Target, the bacterial protein Aec32: MANPVYLTLNGELQGLISSGCSSMPSIGNKAQIAHQDQIMVTSLSHGLSRAQNVNHQELTITKPVDKSSPLLGKAISENECLTCDFVFYRTNRFGINEPYYKLKLANARLSNIGLTVPHTINDSPGQAEESVSFTYESINWEHSVAGTSAYSLWSERIF

Starting design, a 71-residue minibinder: GAFAELNLYRDKEDGKLRARIRGFYNEEDPDDREDYDLVKEIIKPVYSFKELLETVDEFWEFAEEIFEEYN

Modelled complex:
């Protein structure tokens, strides 16, 4: 079963931060050859709300600790400008994993990195997880199969 | 049960990078992390990537202490 979401992450200072992140040395048995240079995203949370103007939530993901983890530490320390390309996958009726939805953040910045370590000896085989939160100037959505797309800006107001 | 948490965050109001290290415990092992009690907290500024790396090392030592004390 392939993971449904992968992130390609580029930084203006460090280049391809997601390089090798889904390789065996990076995440072990979760490795995916087809996604070797992408971050495996285990959850993604984002929202828009509207009162007078649209309000953007920071986009927050969870991911395993991987090769990007120290690079993200540097990125938040340097307030590095990032481009985030999320691709959502599904298994089609022929059993082939296909991309069907994309979400892109432009001129993004890290606002939070969280590392949670459970005490797992007695309860479950917990692994350290990272949460990562982004602010951005713009977000783009695209349904790659249906051919629809849209975008929205964090702070621009057009009434 | 217990868990430890490290957050590195940049405050939009003042632009400073901070680290928050927390230990949580609840003997009932509830499903929701919200139901755990905060038992120890350290908050400090991080002025460089070198200090960030030192803070990560400190976090692991902190986590080990929490797990030993609240096993």
């Amino acid at each position: 079963m392939a993971n449904p979401v992968y992130l390609t992450l580029n930084g203006e200072l460090q280049g391809l931060i997601s390089s090798g992140c889904s390789s065996m040395p990076s995440i072990g048995n979760k490795a995916q050859i087809a996604h070797q240079d992408q971050i495996m995203v285990t959850s993604l949370s984002h929202g828009l709300s509207r009162a007078q103007n649209v309000n953007h939530q920071e986009l927050t993901i969870t991911k395993p600790v991987d090769k990007s983890s120290p690079l993200l530490g540097k990125a938040i320390s340097e307030n590095e400008c990032l481009t985030c390309d999320f691709v959502f996958y599904r298994t089609n009726r022929f059993g082939i994993n296909e991309p069907y939805y994309k979400l892109k953040l432009a001129n993004a910045r890290l606002s939070n990195i969280g590392l949670t370590v459970p005490h797992t000896i007695n309860d479950s085989p917990g692994q350290a997880e990272e949460s990562v939160s982004f602010t951005y100037e713009s977000i783009n959505w695209e349904h790659s199969v249906a051919g629809t797309s849209a975008y929205s800006l964090w702070s621009e107001r057009i009434f | 049960g217990a868990f430890a948490e490290l957050n590195l965050y940049r405050d939009k109001e003042d632009g400073k990078l901070r680290a928050r290290i927390r230990g949580f415990y609840n003997e009932e092992d509830p499903d929701d992390r919200e139901d755990y009690d905060l038992v120890k907290e350290i908050i400090k500024p991080v002025y460089s990537f070198k200090e960030l790396l030192e803070t990560v090392d400190e976090f692991w030592e902190f986590a080990e202490e929490i797990f030993e004390e609240y096993n």

The site on Aec32 comprised a strand running from L110 to V117, the residues just beyond it, and a helical patch including G73, K74, I76 and S77. The binder's first strand paired with the target strand through backbone hydrogen bonds, while its second strand and its helix supplied side-chain contacts. All structures and binding outcomes here were computed predictions, not measurements.

## Round 1: N7→S

The predicted consequence of N7→S was weakened binding. Asparagine, in the binder's first strand, had hydrogen-bonded to target N112, whereas serine only grazed N112, I113 and G114. The shorter side chain probably could not reach its partner, and N7 was kept.

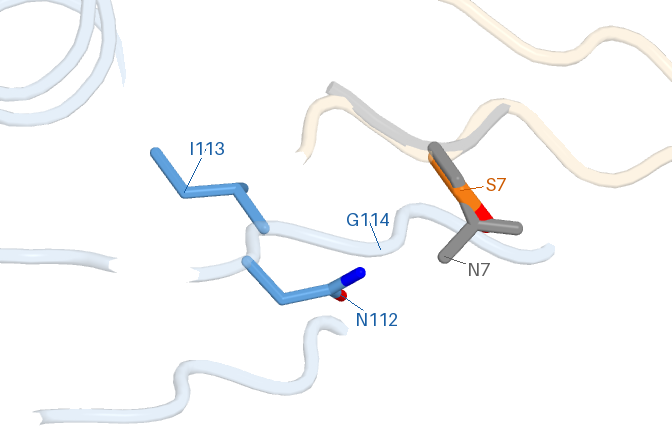
N7→S, with the old side chain in gray, the new one in orange, and target N112, I113 and G114 in blue. In every panel, a dashed line is a polar contact in that particular model; a bond that most other predictions lack is treated as absent in the text.

## Round 2: K12→L

With K12→L in the binder, predicted binding held steady. This loop lysine had no consistent contact with the target, and leucine merely brushed target E58, while binder R33 lost its packing on target T116. The position seemed peripheral, and the mutation was not adopted.

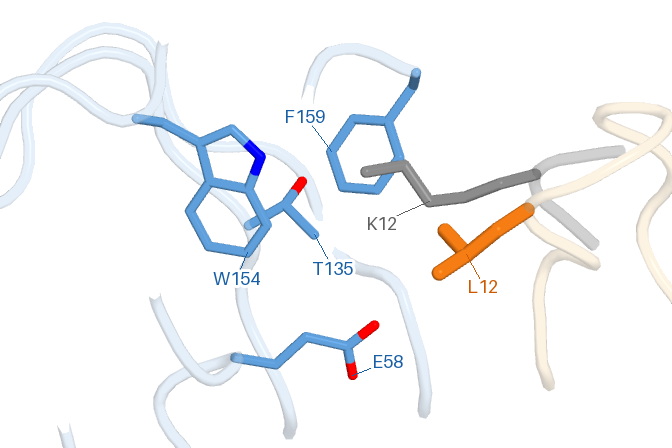
K12→L, with target E58, T135, W154 and F159.

## Round 3: L17→H

Carrying L17→H, the modelled complex appeared far less stable than with the best design so far. Leucine, in the second strand, had rested against target I76 and S77. The variant could not be placed reliably, so its contacts were unknown, but a polar ring may have been a poor partner for isoleucine. L17 stayed.

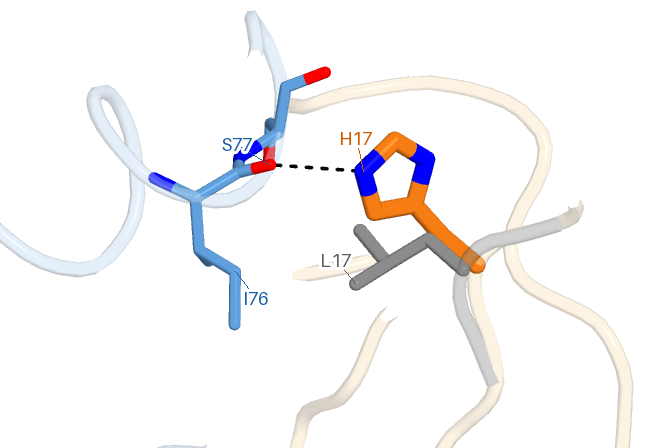
L17→H, with target I76 and S77.

## Round 4: F3→Y and R10→Y

Together, F3→Y and R10→Y strengthened predicted binding. Both lay in the first strand, where Y3 packed on target T116 as phenylalanine had. R10 had hydrogen-bonded to the target backbone at I76 and S77, touched N79 and paired its own backbone with S111. Y10 kept the bond to I76 and also packed against that residue. Nearby, binder L8 gained packing on target I76 and I113, and binder Y9 lost it on target N112.

Better cover of the target's nonpolar I76 was a plausible cause, although neither mutation was tested alone. Both were carried forward.

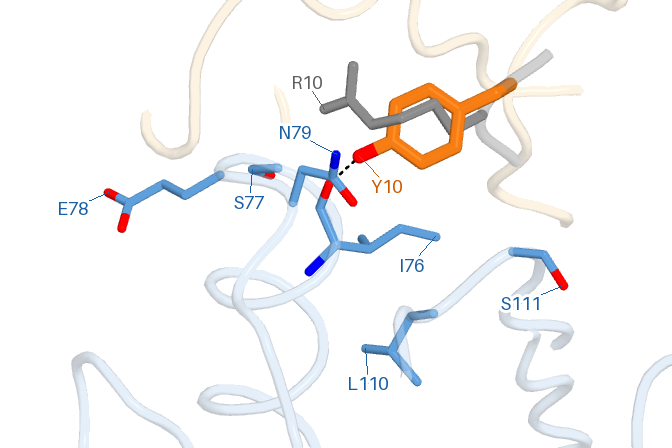
R10→Y, with target I76, S77, E78, N79, L110 and S111.

## Round 5: F67→E

The computed verdict on F67→E was much worse binding. From the binder's helix, phenylalanine had lain against target V117, P118 and H119, but glutamate only skimmed T120. Trading a nonpolar ring for a charge probably left that patch uncovered, and added packing of binder W60 on target L115 did not compensate. F67 was retained.

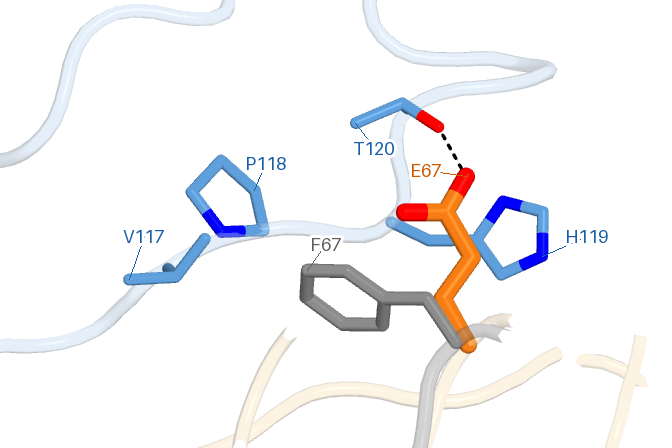
F67→E, with target V117, P118, H119 and T120.

## Round 6: F67→Q

With F67→Q, the complex was predicted to be less stable than with the best design so far. Glutamine hydrogen-bonded to target H119 and the backbone of P118, and still packed on H119, but the ring's packing on V117 and P118 was gone. The new polar bonds apparently did not repay that loss, so the mutation was dropped.

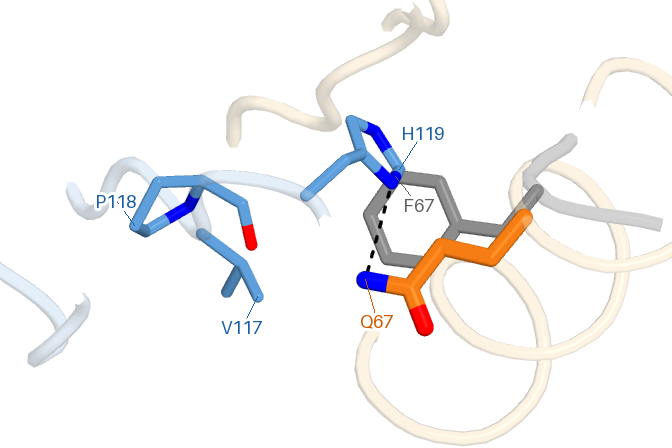
F67→Q, with target V117, P118 and H119.

## Round 7: A4→I and Y10→W

The expected consequence of A4→I with Y10→W was greatly weakened binding. In the first strand, I4 preserved alanine's backbone bond to target V117. W10 spread over target I76, N79 and S111, and bonded to the backbone of L110 instead of I76. Either larger side chain might have strained the fit, but the contacts did not settle the cause. Neither was kept.

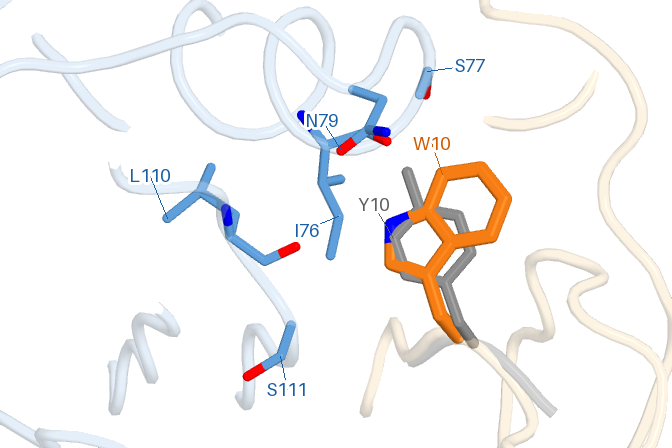
Y10→W, with target I76, S77, N79, L110 and S111.

## Round 8: F49→Y

Predicted binding was steady after F49→Y. Both rings reached from the binder's helix to pack on target G73 and K74, suggesting that the added hydroxyl was tolerated but contributed little. F49 remained.

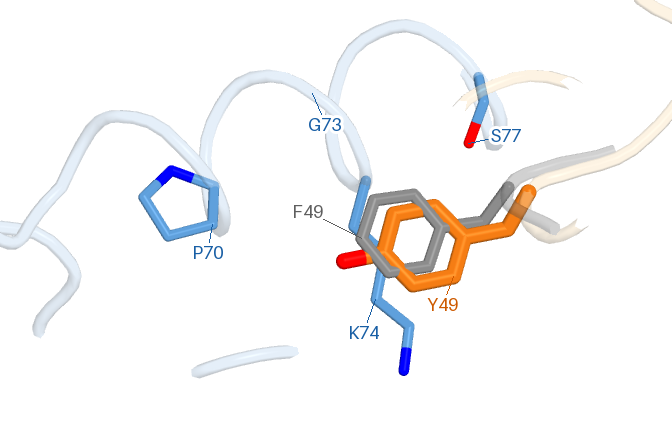
F49→Y, with target P70, G73, K74 and S77.

## Round 9: L17→F

The modelled complex bearing L17→F looked less stable than that of the best design so far. Phenylalanine met the same target residues as leucine, I76 and S77, so the contacts alone gave no explanation. A flat, bulkier ring may have fitted less well than a branched chain, and leucine was kept.

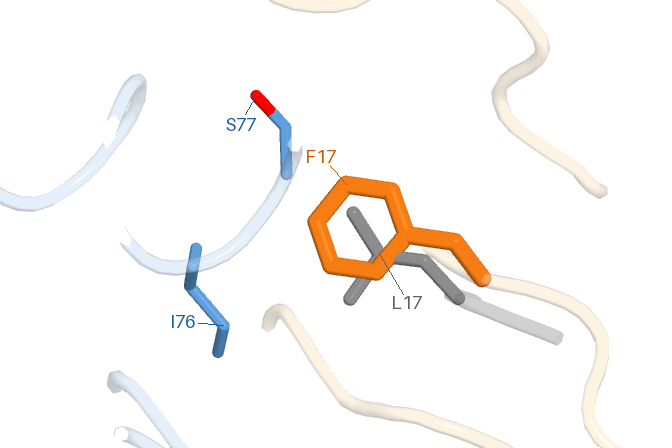
L17→F, with target I76 and S77.

## Round 10: S48→H and F67→Y

Combining S48→H and F67→Y sharply weakened predicted binding. Binder loop residue 48 lost its faint contact with target S77. Y67 hydrogen-bonded to the backbone of target V117 and stayed against H119, but no longer packed on V117 or P118. Elsewhere, binder Y3 gained packing on target P118, and binder R33 formed a salt bridge with target E129.

The lost nonpolar packing echoed the earlier replacements of F67, although a cost from H48 could not be excluded. Both mutations were discarded.

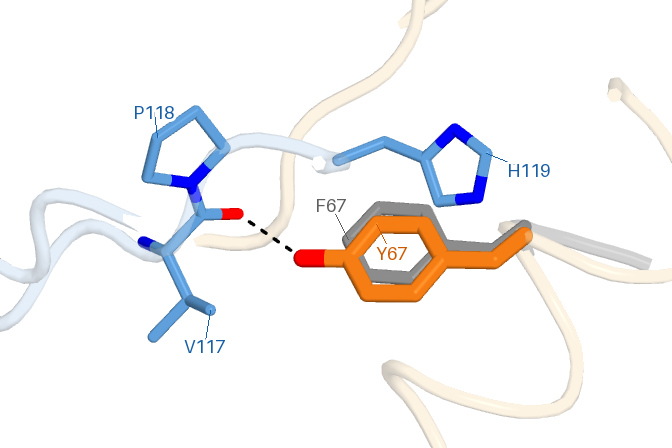
F67→Y, with target V117, P118 and H119.

## Round 11: L8→F

The computed verdict on L8→F was improved binding. This first-strand residue kept its backbone bond to target I113, yet phenylalanine did not show leucine's steady packing on I76 and I113. A larger nonpolar side chain might have suited the space near the two isoleucines, but the contacts did not explain the gain. F8 joined the best design so far.

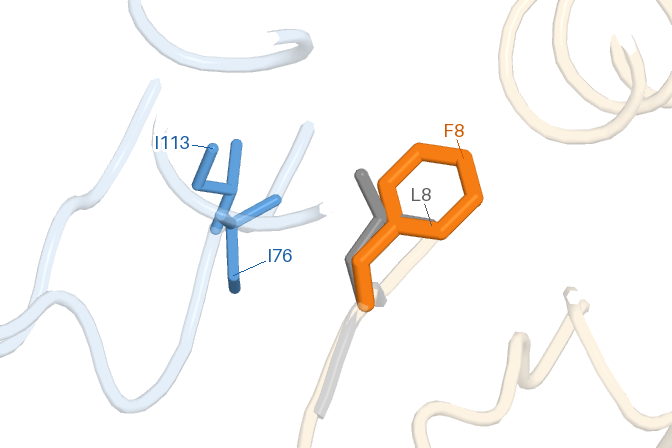
L8→F, with target I76 and I113.

## Round 12: L17→Y and R33→E

Carrying L17→Y and R33→E, the complex was predicted to be far less stable than with the best design so far. L17 had packed on target I76, while R33, in a binder loop, had only grazed target T116 and P118. No dependable arrangement emerged for the variant. Another ring at position 17 was a reasonable suspect, but the charge reversal could also have mattered. Neither was adopted.

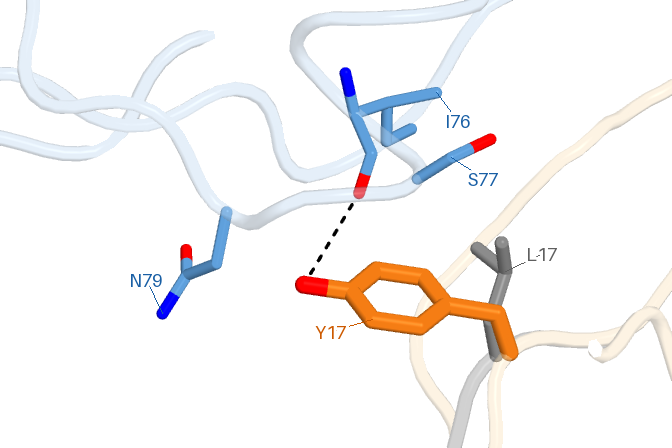
L17→Y, with target I76, S77 and N79.

## Round 13: Y10→F

The mutation Y10→F preserved predicted binding. Phenylalanine gave up the hydrogen bond to the backbone of target I76, but still packed on that residue and also met S111. The ring therefore seemed more important than its hydroxyl. With no clear gain, Y10 stayed.

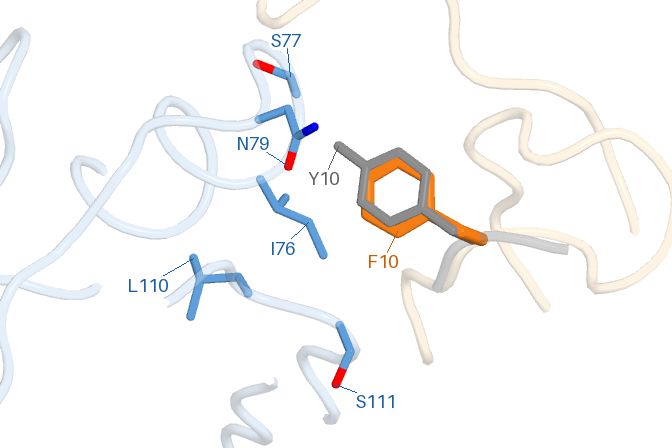
Y10→F, with target I76, S77, N79, L110 and S111.

## Round 14: F59→L

With F59→L in the binder's helix, computed binding was about level. Phenylalanine had covered target L115 and V117, whereas leucine reached only V117. Target H119 lost contact with binder F67 and gained it with binder Y3, and binder R33 packed and hydrogen-bonded with target T116. These shifts may have offset the smaller side chain. F59 was retained.

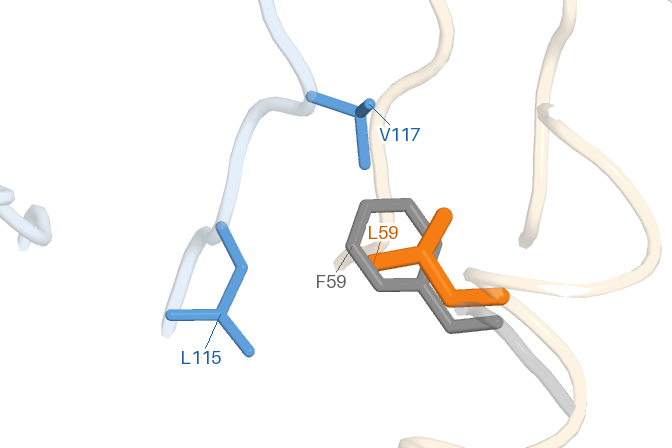
F59→L, with target L115 and V117.

## Round 15: L17→K

With L17→K, the modelled complex appeared less stable than that of the best design so far. Lysine exchanged packing on target I76 for a hydrogen bond to the backbone of S77. Binder Y9 and N71 gained contacts with target N112 and H119, respectively, without making up the difference. As before, position 17 seemed to favor a compact, nonpolar side chain, and leucine remained.

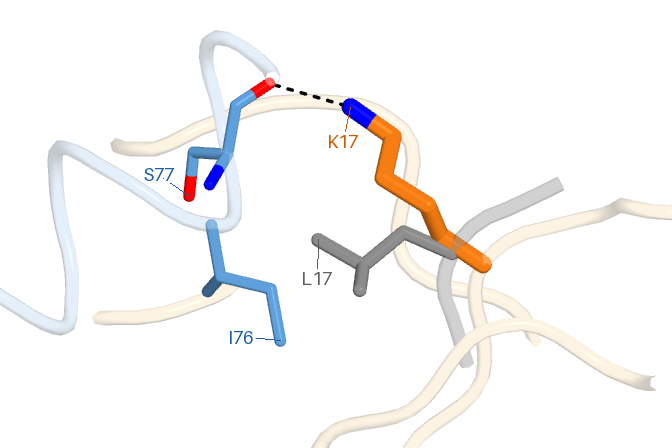
L17→K, with target I76 and S77.

## Round 16: W60→Y

The predicted consequence of W60→Y was strengthened binding. Tryptophan, in the binder's helix, had touched target L115 and V117, while tyrosine touched only V117. Binder L6 now packed on target L115, and binder A2 lost its backbone bond to target H119. The smaller ring may have let L6 settle against the target strand. Y60 was carried forward.

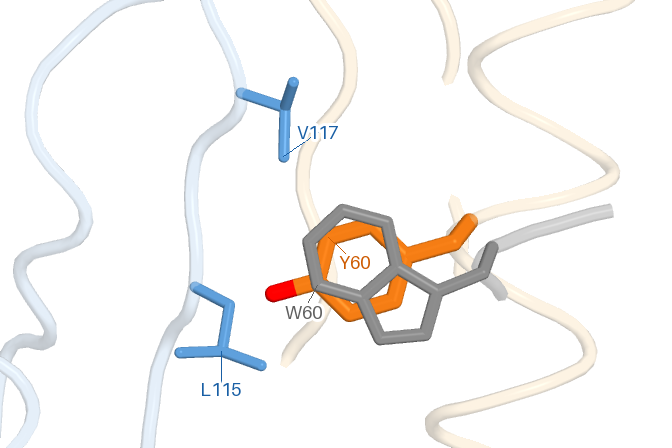
W60→Y, with target L115 and V117.

## Round 17: L6→I

Computed binding held steady with L6→I. In the first strand, isoleucine reproduced both leucine's backbone bond to target L115 and its packing there. The two nonpolar isomers seemed interchangeable, and L6 was left in place.

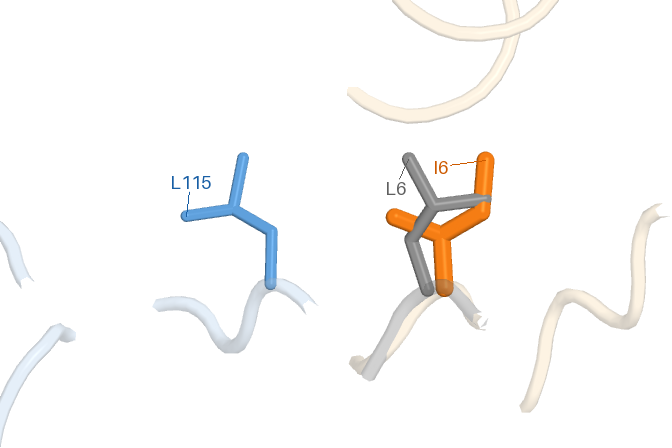
L6→I, with target L115.

## Round 18: N7→W

Bearing N7→W, the complex was predicted to be less stable than with the best design so far. Asparagine had both packed and hydrogen-bonded with target N112. Tryptophan lost the bond but lay across target N112, I113, G114 and S131. Binder A2 also regained its backbone bond to target H119, and binder E5 met target T116.

Since serine and tryptophan both lost the same hydrogen bond, that polar pairing probably mattered more than breadth of contact. N7 was kept.

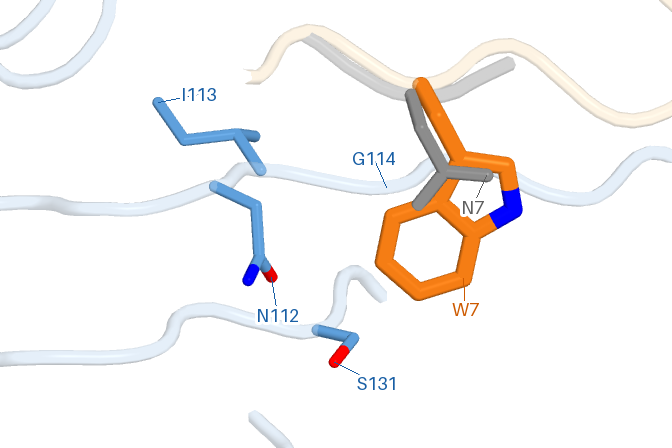
N7→W, with target N112, I113, G114 and S131.

## Round 19: A2→I and F49→V

Together, A2→I and F49→V greatly weakened predicted binding. In the first strand, alanine had scarcely reached target P118, whereas isoleucine packed on H119 and paired with its backbone. In the helix, V49 kept phenylalanine's contact with target K74 but lost G73. Glycine leaves a flat surface that a ring can cover and valine may not reach, although the two mutations were not separated. Both were dropped.

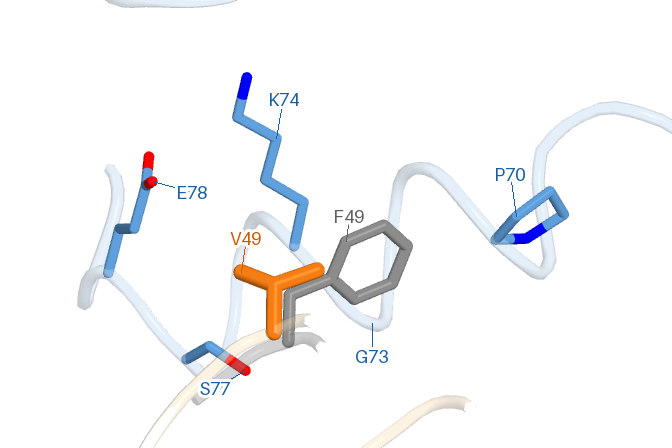
F49→V, with target P70, G73, K74, S77 and E78.

## The resulting design

The best design overall came from round 16 and carried F3→Y, L8→F, R10→Y and W60→Y. It was predicted to bind far better than the starting design, and its interface was modelled with confidence.

Final sequence: GAYAELNFYYDKEDGKLRARIRGFYNEEDPDDREDYDLVKEIIKPVYSFKELLETVDEFYEFAEEIFEEYN

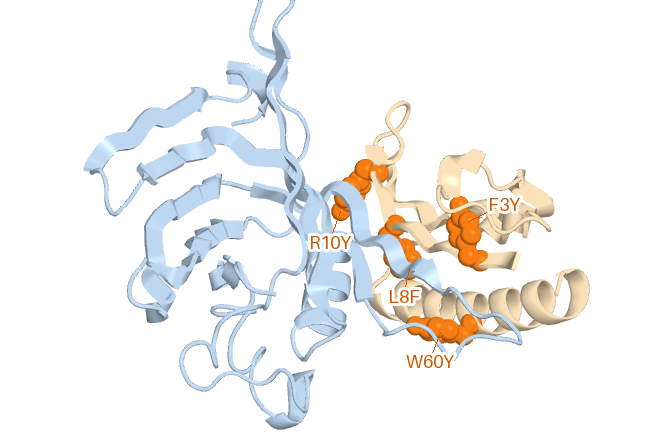
The whole final complex, with the target in pale blue, the binder in pale orange and the side chains that differ from the start as orange spheres.

The predictions favored a binder strand paired with the target's, with backbone bonds from binder positions 4, 6 and 8 to target V117, L115 and I113. Along it, they favored leucine or isoleucine at 6, asparagine at 7 to bond with target N112, and phenylalanine over leucine at 8. Tyrosine or phenylalanine served at 10 against target I76, although the gain over arginine was seen only alongside Y3.

Against the target's helical patch, the predictions preferred leucine at binder position 17 and accepted phenylalanine or tyrosine at 49. Around target L115, V117 and P118, they favored phenylalanine at binder position 67 and tyrosine over tryptophan at 60, with phenylalanine or leucine at 59.

They argued against rings or charge at binder position 17, polar replacements at 67, and losing the hydrogen bond at 7. Tryptophan at 10 and valine at 49 were suspect too, though tested only in pairs. Across the site, extra hydrogen bonds were not predicted to help when they came at the cost of nonpolar packing on target I76, V117 or P118.